Engineer: The target is a response regulator receiver protein from Hymenobacter, possibly just one domain of it. Its sequence is: MLLEDIVTPRLLTCAIIDDDEINRLTLQHCIGLTSSLHLIASLKGGVEGLNFFSLGRRVDVLFLDVEMPDLNGIEMIRLVPEPPEVIFTTAYESFGMEAYELNIADYLVKPFSYGRFQQAVQRAAERLHPALPVKLDLRQ

The starting binder is an antibody Fv: VH: QVQLVQSGAEVKKPGASVKVSCKAFGYTFTNHNIHWVRQAPGQGLEWVGWIDPQQGATNYAQKFQGRVTMTRDTSISTAYMELSRLRSDDTAVYYCARRLGNRYGLDIWGQGTMVTVSS VL: DIQMTQSPSSVSASVGDRVTIACRASESVYDSLNWYQQRPGKAPQLLIYAASYLASGVPSRFSGSGSGTDFTLTINSLQPEDFATYYCQQDQIDPYTFGGGTKLEIK

Backbone model:
């Protein structure tokens, strides 16, 4: 068993969907520091995000802003068949209850530390290695 | 126990349409996309498209765009593929298959439906 | 569209042999590569997903390796039931595309 099988599993593809340029750049920087991630796309809104997935594109991990004016992140992800592992980002601490009910990988309150980012990525990676993933359950 | 059961073989003339059904058993039908794949006699596998049974969203290979329609009836856990304006090179076995999720392949396949197009 | 090229197109082998089948993608599919087995007259069956993970119920004599553009299916100690046609398939981006197949025949 190699160390990279434990700490840095195989390269994971990811995308960013956030309408705020500073937030996108922050995530791009965090991804660039993280050797287990490869950024496929950095998108500016929920409609652009939905179009990206409608073309049949696949990523392992999605960093998804909740608060987008054109199509909020929760609405957008409900429209994506076979969604990736989702890490929501949000400015609102009160979103935590709703995030728990969505059975997502993790939930980041902006601004977040790189350490918190790494923890979220690790949780997403652990979900990708089970034998049987579960489609997102957006209701209980 | 988990299985996909398809409708029986069809013989059609050029210009006709065919509608193949695919009924799901043993799992929650709306949780997993259904893909359609065909295989001409003695040939390899060719992807036709998928349907999301929950929302009815679809995506088709460009070659079938305008001739294929995929639908479903969630009340009977059944997906359908209709191919119109049939021609002889549409002769193939048509399979439905379930995709378990984003990182998984097509894990459960129907038995296939032979569609023969001849004059 | 991403083109998938399999080699060889056919192979003859004996029970107990080790067989290796190659699959190449025209551009990176990362680890989004699946392998299927198809017996004559039957539907394909999933063997390997995500390049290297065994599907449920698949014997451990099957293994997959590779990433990016170059992938390998290996069958150790062939059994009589392994004589079939094998297909690779990418699912990184629609349309899904399959290799041309490799027919494994008994020698």
């Amino acid at each position: 068993m190699l160390l990279e099988d434990i700490v840095t599993p195989r390269l994971l593809t990811c995308a960013i969907i956030d309408d705020d340029e500073i937030n996108r750049l922050t995530l791009q920087h965090c991804i660039g520091l993280t050797s287990s991630l490869h950024l496929i796309a950095s998108l500016k809104g929920g409609v652009e995000g939905l179009n990206f997935f409608s073309l049949g594109r696949r990523v392992d991990v999605l960093f998804l802003d909740v608060e987008m004016p054109d199509l909020n992140g929760i609405e957008m992800i409900r429209l994506v068949p076979e969604p990736p592992e989702v890490i929501f980002t949000t400015a609102y601490e009160s979103f935590g209850m709703e995030a728990y009910e969505l059975n997502i990988a993790d939930y980041l309150v902006k601004p977040f530390s790189y350490g918190r980012f790494q923890q979220a990525v690790q949780r997403a990676a652990e979900r990708l290695h089970p034998a049987l993933p579960v489609k997102l359950d957006l209701r209980q | 126990q988990v299985q996909l059961v398809q409708s029986g073989a069809e013989v059609k003339k050029p210009g006709a349409s065919v509608k193949v059904s695919c009924k799901a058993f043993g799992y929650t039908f709306t949780n997993h996309n259904i893909h359609w794949v065909r295989q001409a006699p003695g040939q390899g596998l060719e992807w036709v498209g998928w349907i999301d049974p929950q929302q009815g969203a679809t995506n088709y290979a460009q070659k079938f765009q305008g001739r294929v329609t995929m639908t479903r009836d969630t009340s009977i856990s059944t997906a359908y593929m209709e191919l119109s304006r049939l021609r002889s090179d549409d002769t193939a076995v048509y399979y439905c298959a379930r995709r378990l999720g984003n990182r998984y392949g097509l894990d459960i396949w129907g038995q296939g439906t032979m569609v023969t197009v001849s004059s | 569209d991403i083109q998938m090229t399999q080699s060889p197109s056919s192979v003859s082998a004996s029970v107990g042999d080790r067989v290796t089948i190659a699959c190449r993608a025209s551009e990176s599919v990362y680890d989004s590569l699946n392998w299927y087995q198809q017996r004559p007259g039957k539907a394909p069956q999933l063997l390997i997903y995500a390049a290297s993970y065994l599907a449920s119920g698949v014997p451990s004599r099957f293994s997959g390796s590779g990433s990016g553009t170059d992938f390998t299916l290996t069958i150790n100690s062939l059994q009589p039931e392994d004589f079939a046609t094998y297909y690779c398939q990418q699912d990184q981006i629609d349309p899904y595309t399959f290799g041309g197949g490799t027919k494994l025949e008994i020698k």

Where does it sit?

Analyst: Mostly on target loops, around G56 to D60 and P81 to E82, with R10, I40 and H129 also in contact. Numbering is sequential along each chain and follows no antibody scheme. The structures and binding effects are all predictions and may be mistaken.

Engineer: What does heavy-chain Q55S do?

Analyst: Q55, in CDR-H2, hydrogen-bonds to the backbone of target R78 and rests against L79. With serine the design is a comparable predicted binder, so the start remains the incumbent, the best so far. Serine makes no lasting contact, which suggests glutamine's contacts add little here.

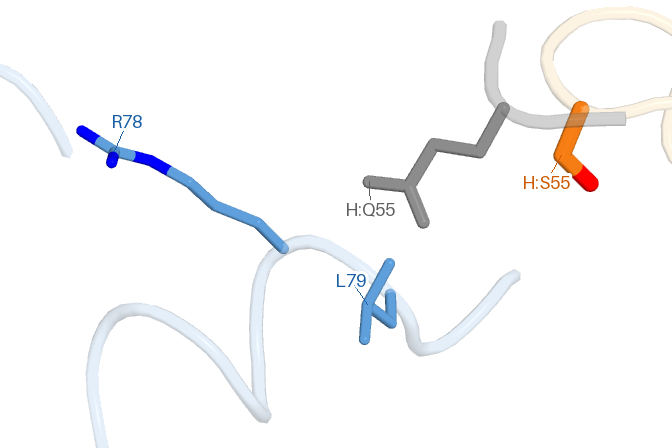
Heavy-chain Q55S beside target R78 and L79, with the old side chain gray, the new one orange and target residues blue. Here and below, any dashes link polar atoms that lie close in one sampled model; a bond that most other predictions lack is treated as absent in the text.

Engineer: And light-chain Y30H?

Analyst: This CDR-L1 tyrosine lies against target T13, H38 and I40. The mutation gives a far better predicted binder, which becomes the incumbent. Histidine touches only I40, and the antibody shifts. Heavy-chain W50 moves from target P81 to E82, heavy-chain D52 leaves P81, heavy-chain N33 trades packing for a hydrogen bond with E82, and heavy-chain L100 reaches P130. The smaller ring may let the whole antibody sit more favorably.

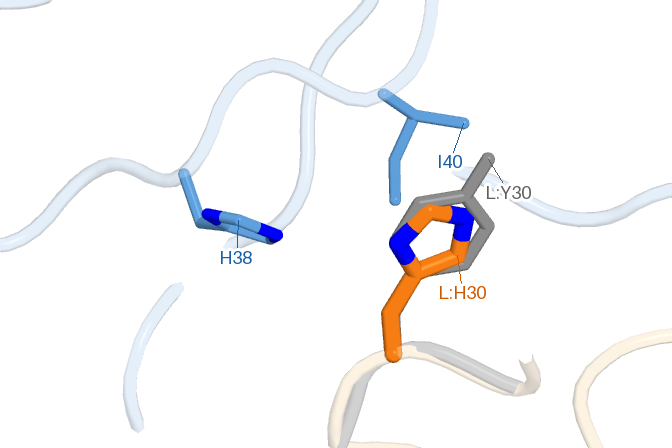
Light-chain Y30H near target H38 and I40, with the old binder laid onto the new pose.

Engineer: How about heavy-chain L100M/N102H with light-chain H30Y?

Analyst: In CDR-H3, L100 touches target P130, while N102 lies against target R58 and hydrogen-bonds with R10, D60 and the V59 backbone. Light-chain H30 touches target I40. The combination is a far poorer predicted binder. It has no reliable placement, so its contacts cannot be read. Restoring the tyrosine plausibly contributes, but this trial cannot separate the mutations.

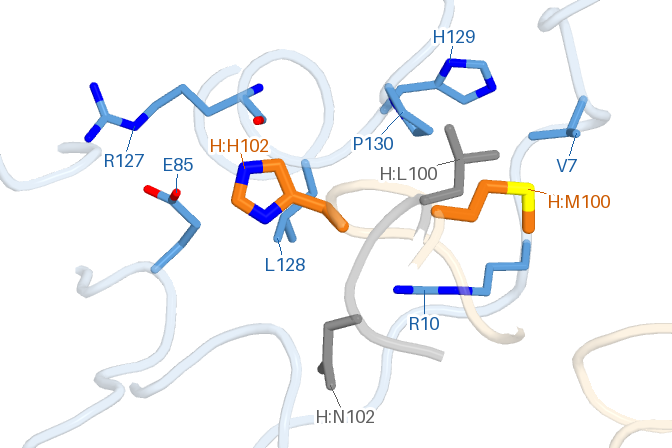
Heavy-chain L100M/N102H laid onto the earlier pose, with target residues including R10, H129 and P130.

Engineer: What happens with heavy-chain N59H?

Analyst: N59, in CDR-H2, has no persistent contact with the target. The variant is a far poorer predicted binder and is set aside. Its position on the target is uncertain, and the contacts do not explain the drop.

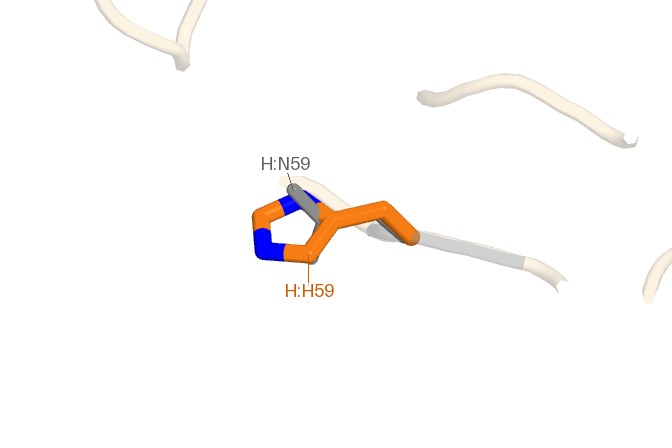
Heavy-chain N59H laid onto the earlier pose, with no target residue close enough to draw.

Engineer: And heavy-chain D52W/N59H with light-chain Y96L?

Analyst: Neither heavy-chain residue steadily touches the target, and Y96, in CDR-L3, leans on target R58. Together the mutations make a better predicted binder, and all three carry forward. In a shifted pose, heavy-chain W52 covers target L79, V80 and P81, heavy-chain H59 meets target L55, and light-chain L96 only grazes R58. Heavy-chain W50 also returns to P81. A broad aromatic ring should suit that nonpolar stretch better than aspartate, though no single mutation can take the credit here. The effect of N59H evidently depends on its company.

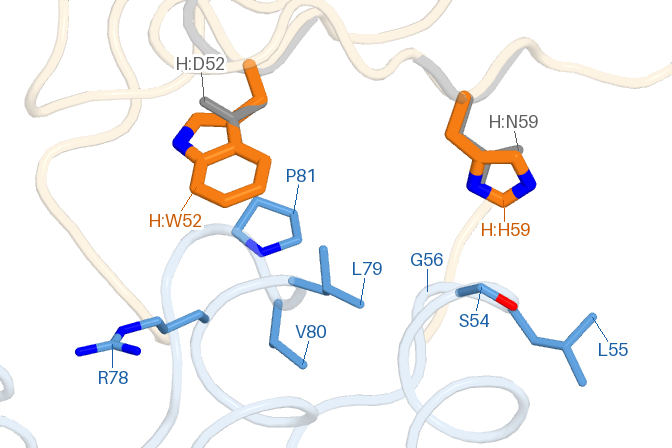
Heavy-chain D52W/N59H near target L55, L79, V80 and P81, with the old binder laid onto the new pose.

Engineer: What about heavy-chain R103K?

Analyst: This CDR-H3 arginine forms a salt bridge with target D60 and sits near the positive target R10. Lysine yields a better predicted binder and the new incumbent. It keeps the bridge, remains near R10, and adds a hydrogen bond to target T13 and packing against R58. Its slimmer charged tip probably fits this spot more easily.

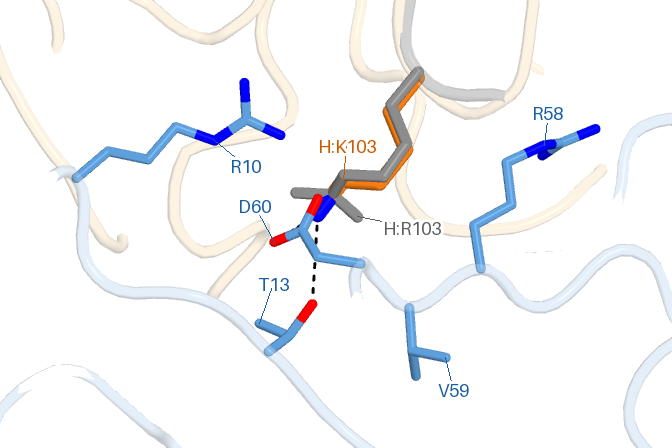
Heavy-chain R103K among target R10, T13, R58 and D60.

Engineer: How does heavy-chain N102D fare?

Analyst: In the incumbent, N102 hydrogen-bonds to the backbone of target V59. Aspartate makes the design a far poorer predicted binder. It gains a salt bridge with target R58, but the V59 bond goes, as do hydrogen bonds from heavy-chain N33 and Q55 to target E82 and R78. Asparagine's side chain can donate a hydrogen bond and aspartate's cannot, which may matter more than an extra charge pair.

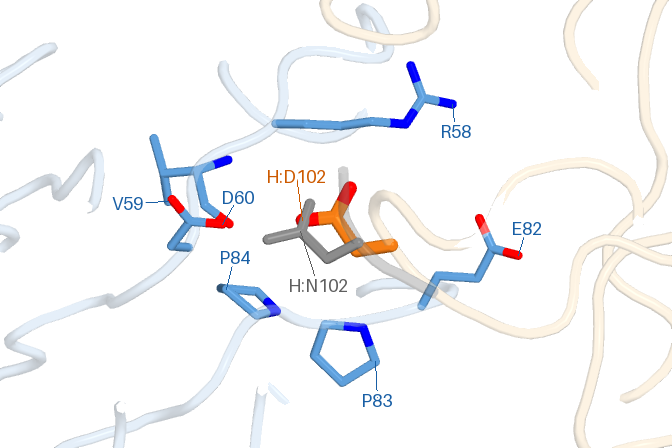
Heavy-chain N102D with target R58, V59, D60 and E82.

Engineer: And light-chain Y53D?

Analyst: Y53, in CDR-L2, rests on target R10 and H129. As a predicted binder the variant is about level with the incumbent, so tyrosine stays. Aspartate forms a salt bridge with R10 and a hydrogen bond with H129, and light-chain S52 also bonds to R10. Polar contacts seem to replace the ring's packing at roughly equal value.

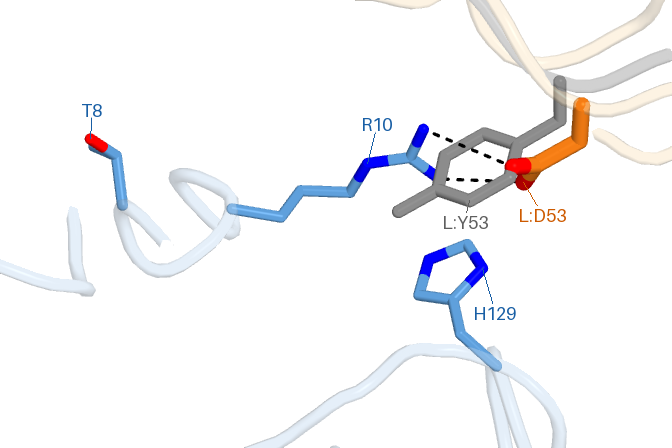
Light-chain Y53D beside target T8, R10 and H129.

Engineer: What comes of heavy-chain N102W with light-chain D91Y/D94R?

Analyst: Heavy-chain N102 bonds to the target V59 backbone. Both CDR-L3 aspartates form salt bridges with target R58, and D94 also contacts G56. The result is a far poorer predicted binder, with no dependable pose. Removing two acidic partners of R58 and putting a positive charge nearby is probably costly, and tryptophan may be too bulky, but their shares are unknown.

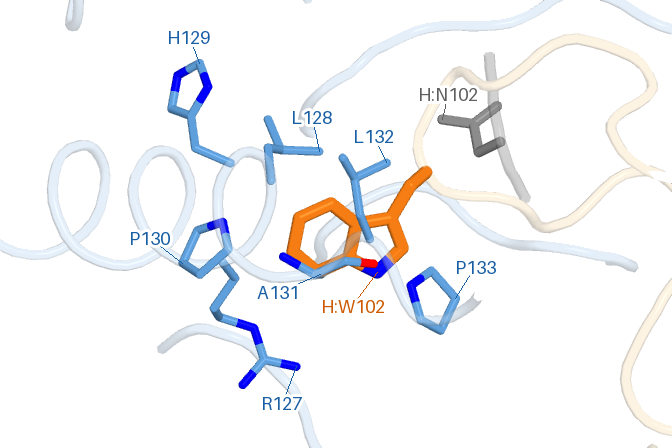
Heavy-chain N102W laid onto the earlier pose, with target R127 through P133.

Engineer: What does heavy-chain R99E do?

Analyst: R99, in CDR-H3, lies against target R58 and E82, close to the former's like charge and salt-bridged to the latter. Reversing its charge gives a poorer predicted binder. Glutamate still touches E82, but now sets acid against acid. Pairing with E82 apparently outweighs any repulsion from R58.

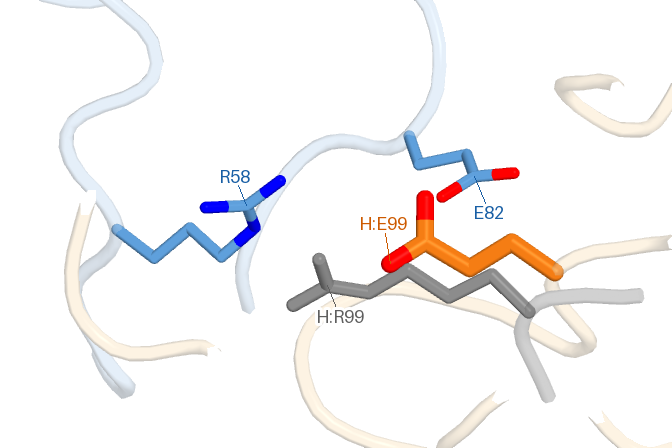
Heavy-chain R99E with target R58 and E82.

Engineer: And light-chain D94E?

Analyst: D94 sits against target G56, shares a backbone hydrogen bond with it, and bridges to R58. The glutamate version is a far poorer predicted binder. The G56 contacts survive, but the salt bridge disappears and heavy-chain H59 loses target L55. The charge is unchanged, so the extra methylene probably carries the carboxylate out of position.

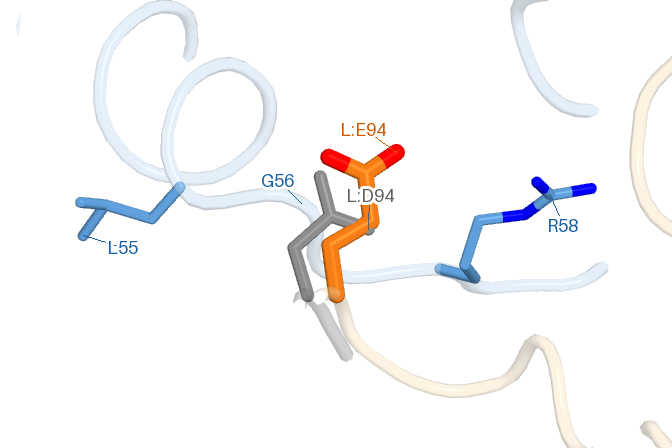
Light-chain D94E near target L55, G56 and R58.

Engineer: How about heavy-chain K103N?

Analyst: K103 pairs with target D60, bonds to T13 and lies along R58. Asparagine leaves a poorer predicted binder. It merely brushes target R10 and D60, and heavy-chain H59 again loses L55. Both arginine and lysine reach D60, so length and positive charge seem useful here.

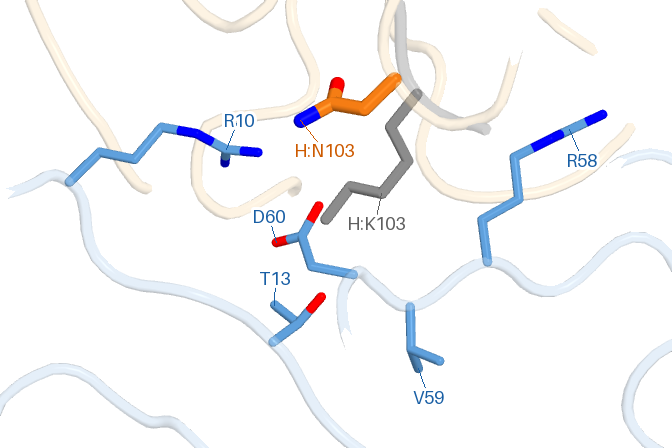
Heavy-chain K103N among target R10, T13, R58 and D60.

Engineer: What happens with heavy-chain W52M?

Analyst: W52 spans target L79, V80 and P81. A poorer predicted binder results. Methionine touches only P81, the pose shifts, and heavy-chain K103 comes away from target R58. This trial isolates position 52 and suggests that being nonpolar is only part of the job, with the ring's breadth helping too.

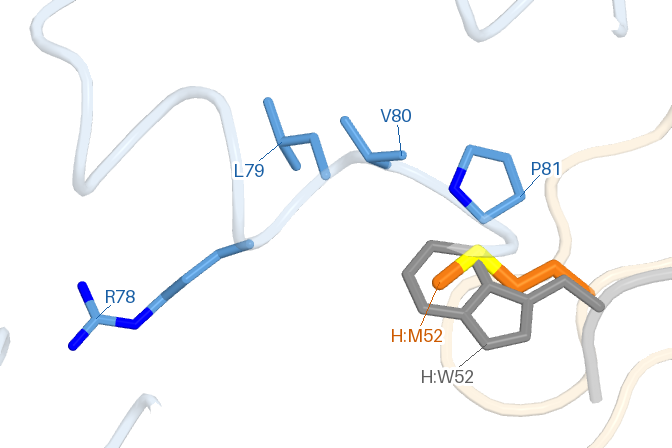
Heavy-chain W52M beside target R78, L79, V80 and P81.

Engineer: And light-chain L96Y?

Analyst: L96 makes only glancing contact with target R58. Putting tyrosine back produces a far poorer predicted binder that cannot be placed reliably. Leucine's target contacts do not explain this, and earlier incumbents tolerate tyrosine. Both variants that combine light-chain Y96 with heavy-chain H59 fare badly, so those rings may be incompatible, though that is an inference.

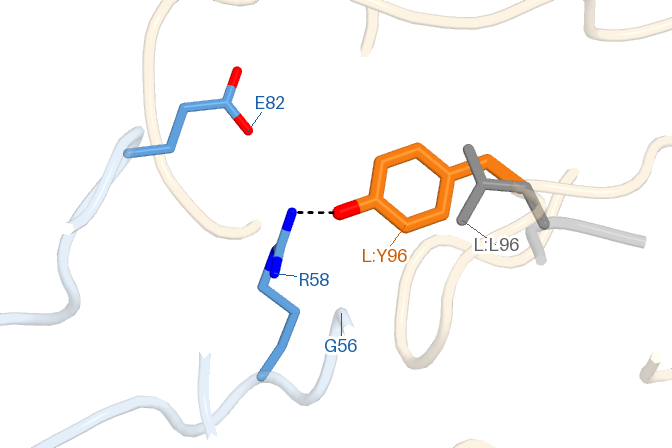
Light-chain L96Y laid onto the earlier pose, with target G56, R58 and E82.

Engineer: What about light-chain I93V?

Analyst: I93, in CDR-L3, rests against target R57. Valine gives an essentially equivalent predicted binder, and the incumbent stands. The R57 contact persists, so isoleucine's extra carbon appears dispensable.

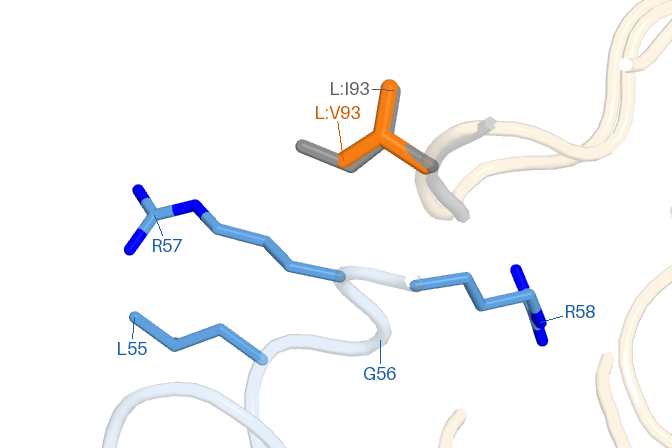
Light-chain I93V near target L55, G56, R57 and R58.

Engineer: Which design is best overall?

Analyst: The one with heavy-chain D52W/N59H/R103K and light-chain Y30H/Y96L. It is a far better predicted binder than the start, and its interface is modelled with confidence. Its sequence is: VH: QVQLVQSGAEVKKPGASVKVSCKAFGYTFTNHNIHWVRQAPGQGLEWVGWIWPQQGATHYAQKFQGRVTMTRDTSISTAYMELSRLRSDDTAVYYCARRLGNKYGLDIWGQGTMVTVSS VL: DIQMTQSPSSVSASVGDRVTIACRASESVHDSLNWYQQRPGKAPQLLIYAASYLASGVPSRFSGSGSGTDFTLTINSLQPEDFATYYCQQDQIDPLTFGGGTKLEIK

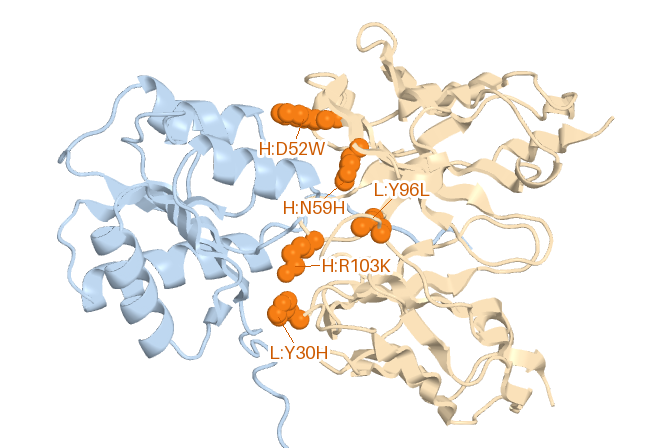
The whole final complex, with the target pale blue, the binder pale orange and side chains that differ from the start as orange spheres.

Engineer: So what does this target want from a binder?

Analyst: The predictions favor precisely placed partners for its charged loops. Light-chain aspartates at 91 and 94 pair with target R58, heavy-chain K103 with target D60, and heavy-chain R99 with target E82. They also favor a neutral amide at heavy-chain 102 for the target V59 backbone, and a broad aromatic ring at heavy-chain 52 over target L79 to P81. Histidine is preferred to tyrosine at light-chain 30, as is leucine at light-chain 96 when heavy-chain W52 and H59 are present.

Heavy-chain 55 and light-chain 53 and 93 tolerate the substitutions tried. The predictions argue against lengthening light-chain D94 and, in the heavy chain, against making 99 or 102 acidic, putting a short neutral residue at 103, or giving up the ring at 52. A new salt bridge alone does not ensure a better predicted binder, especially when it displaces a hydrogen bond to the target's backbone.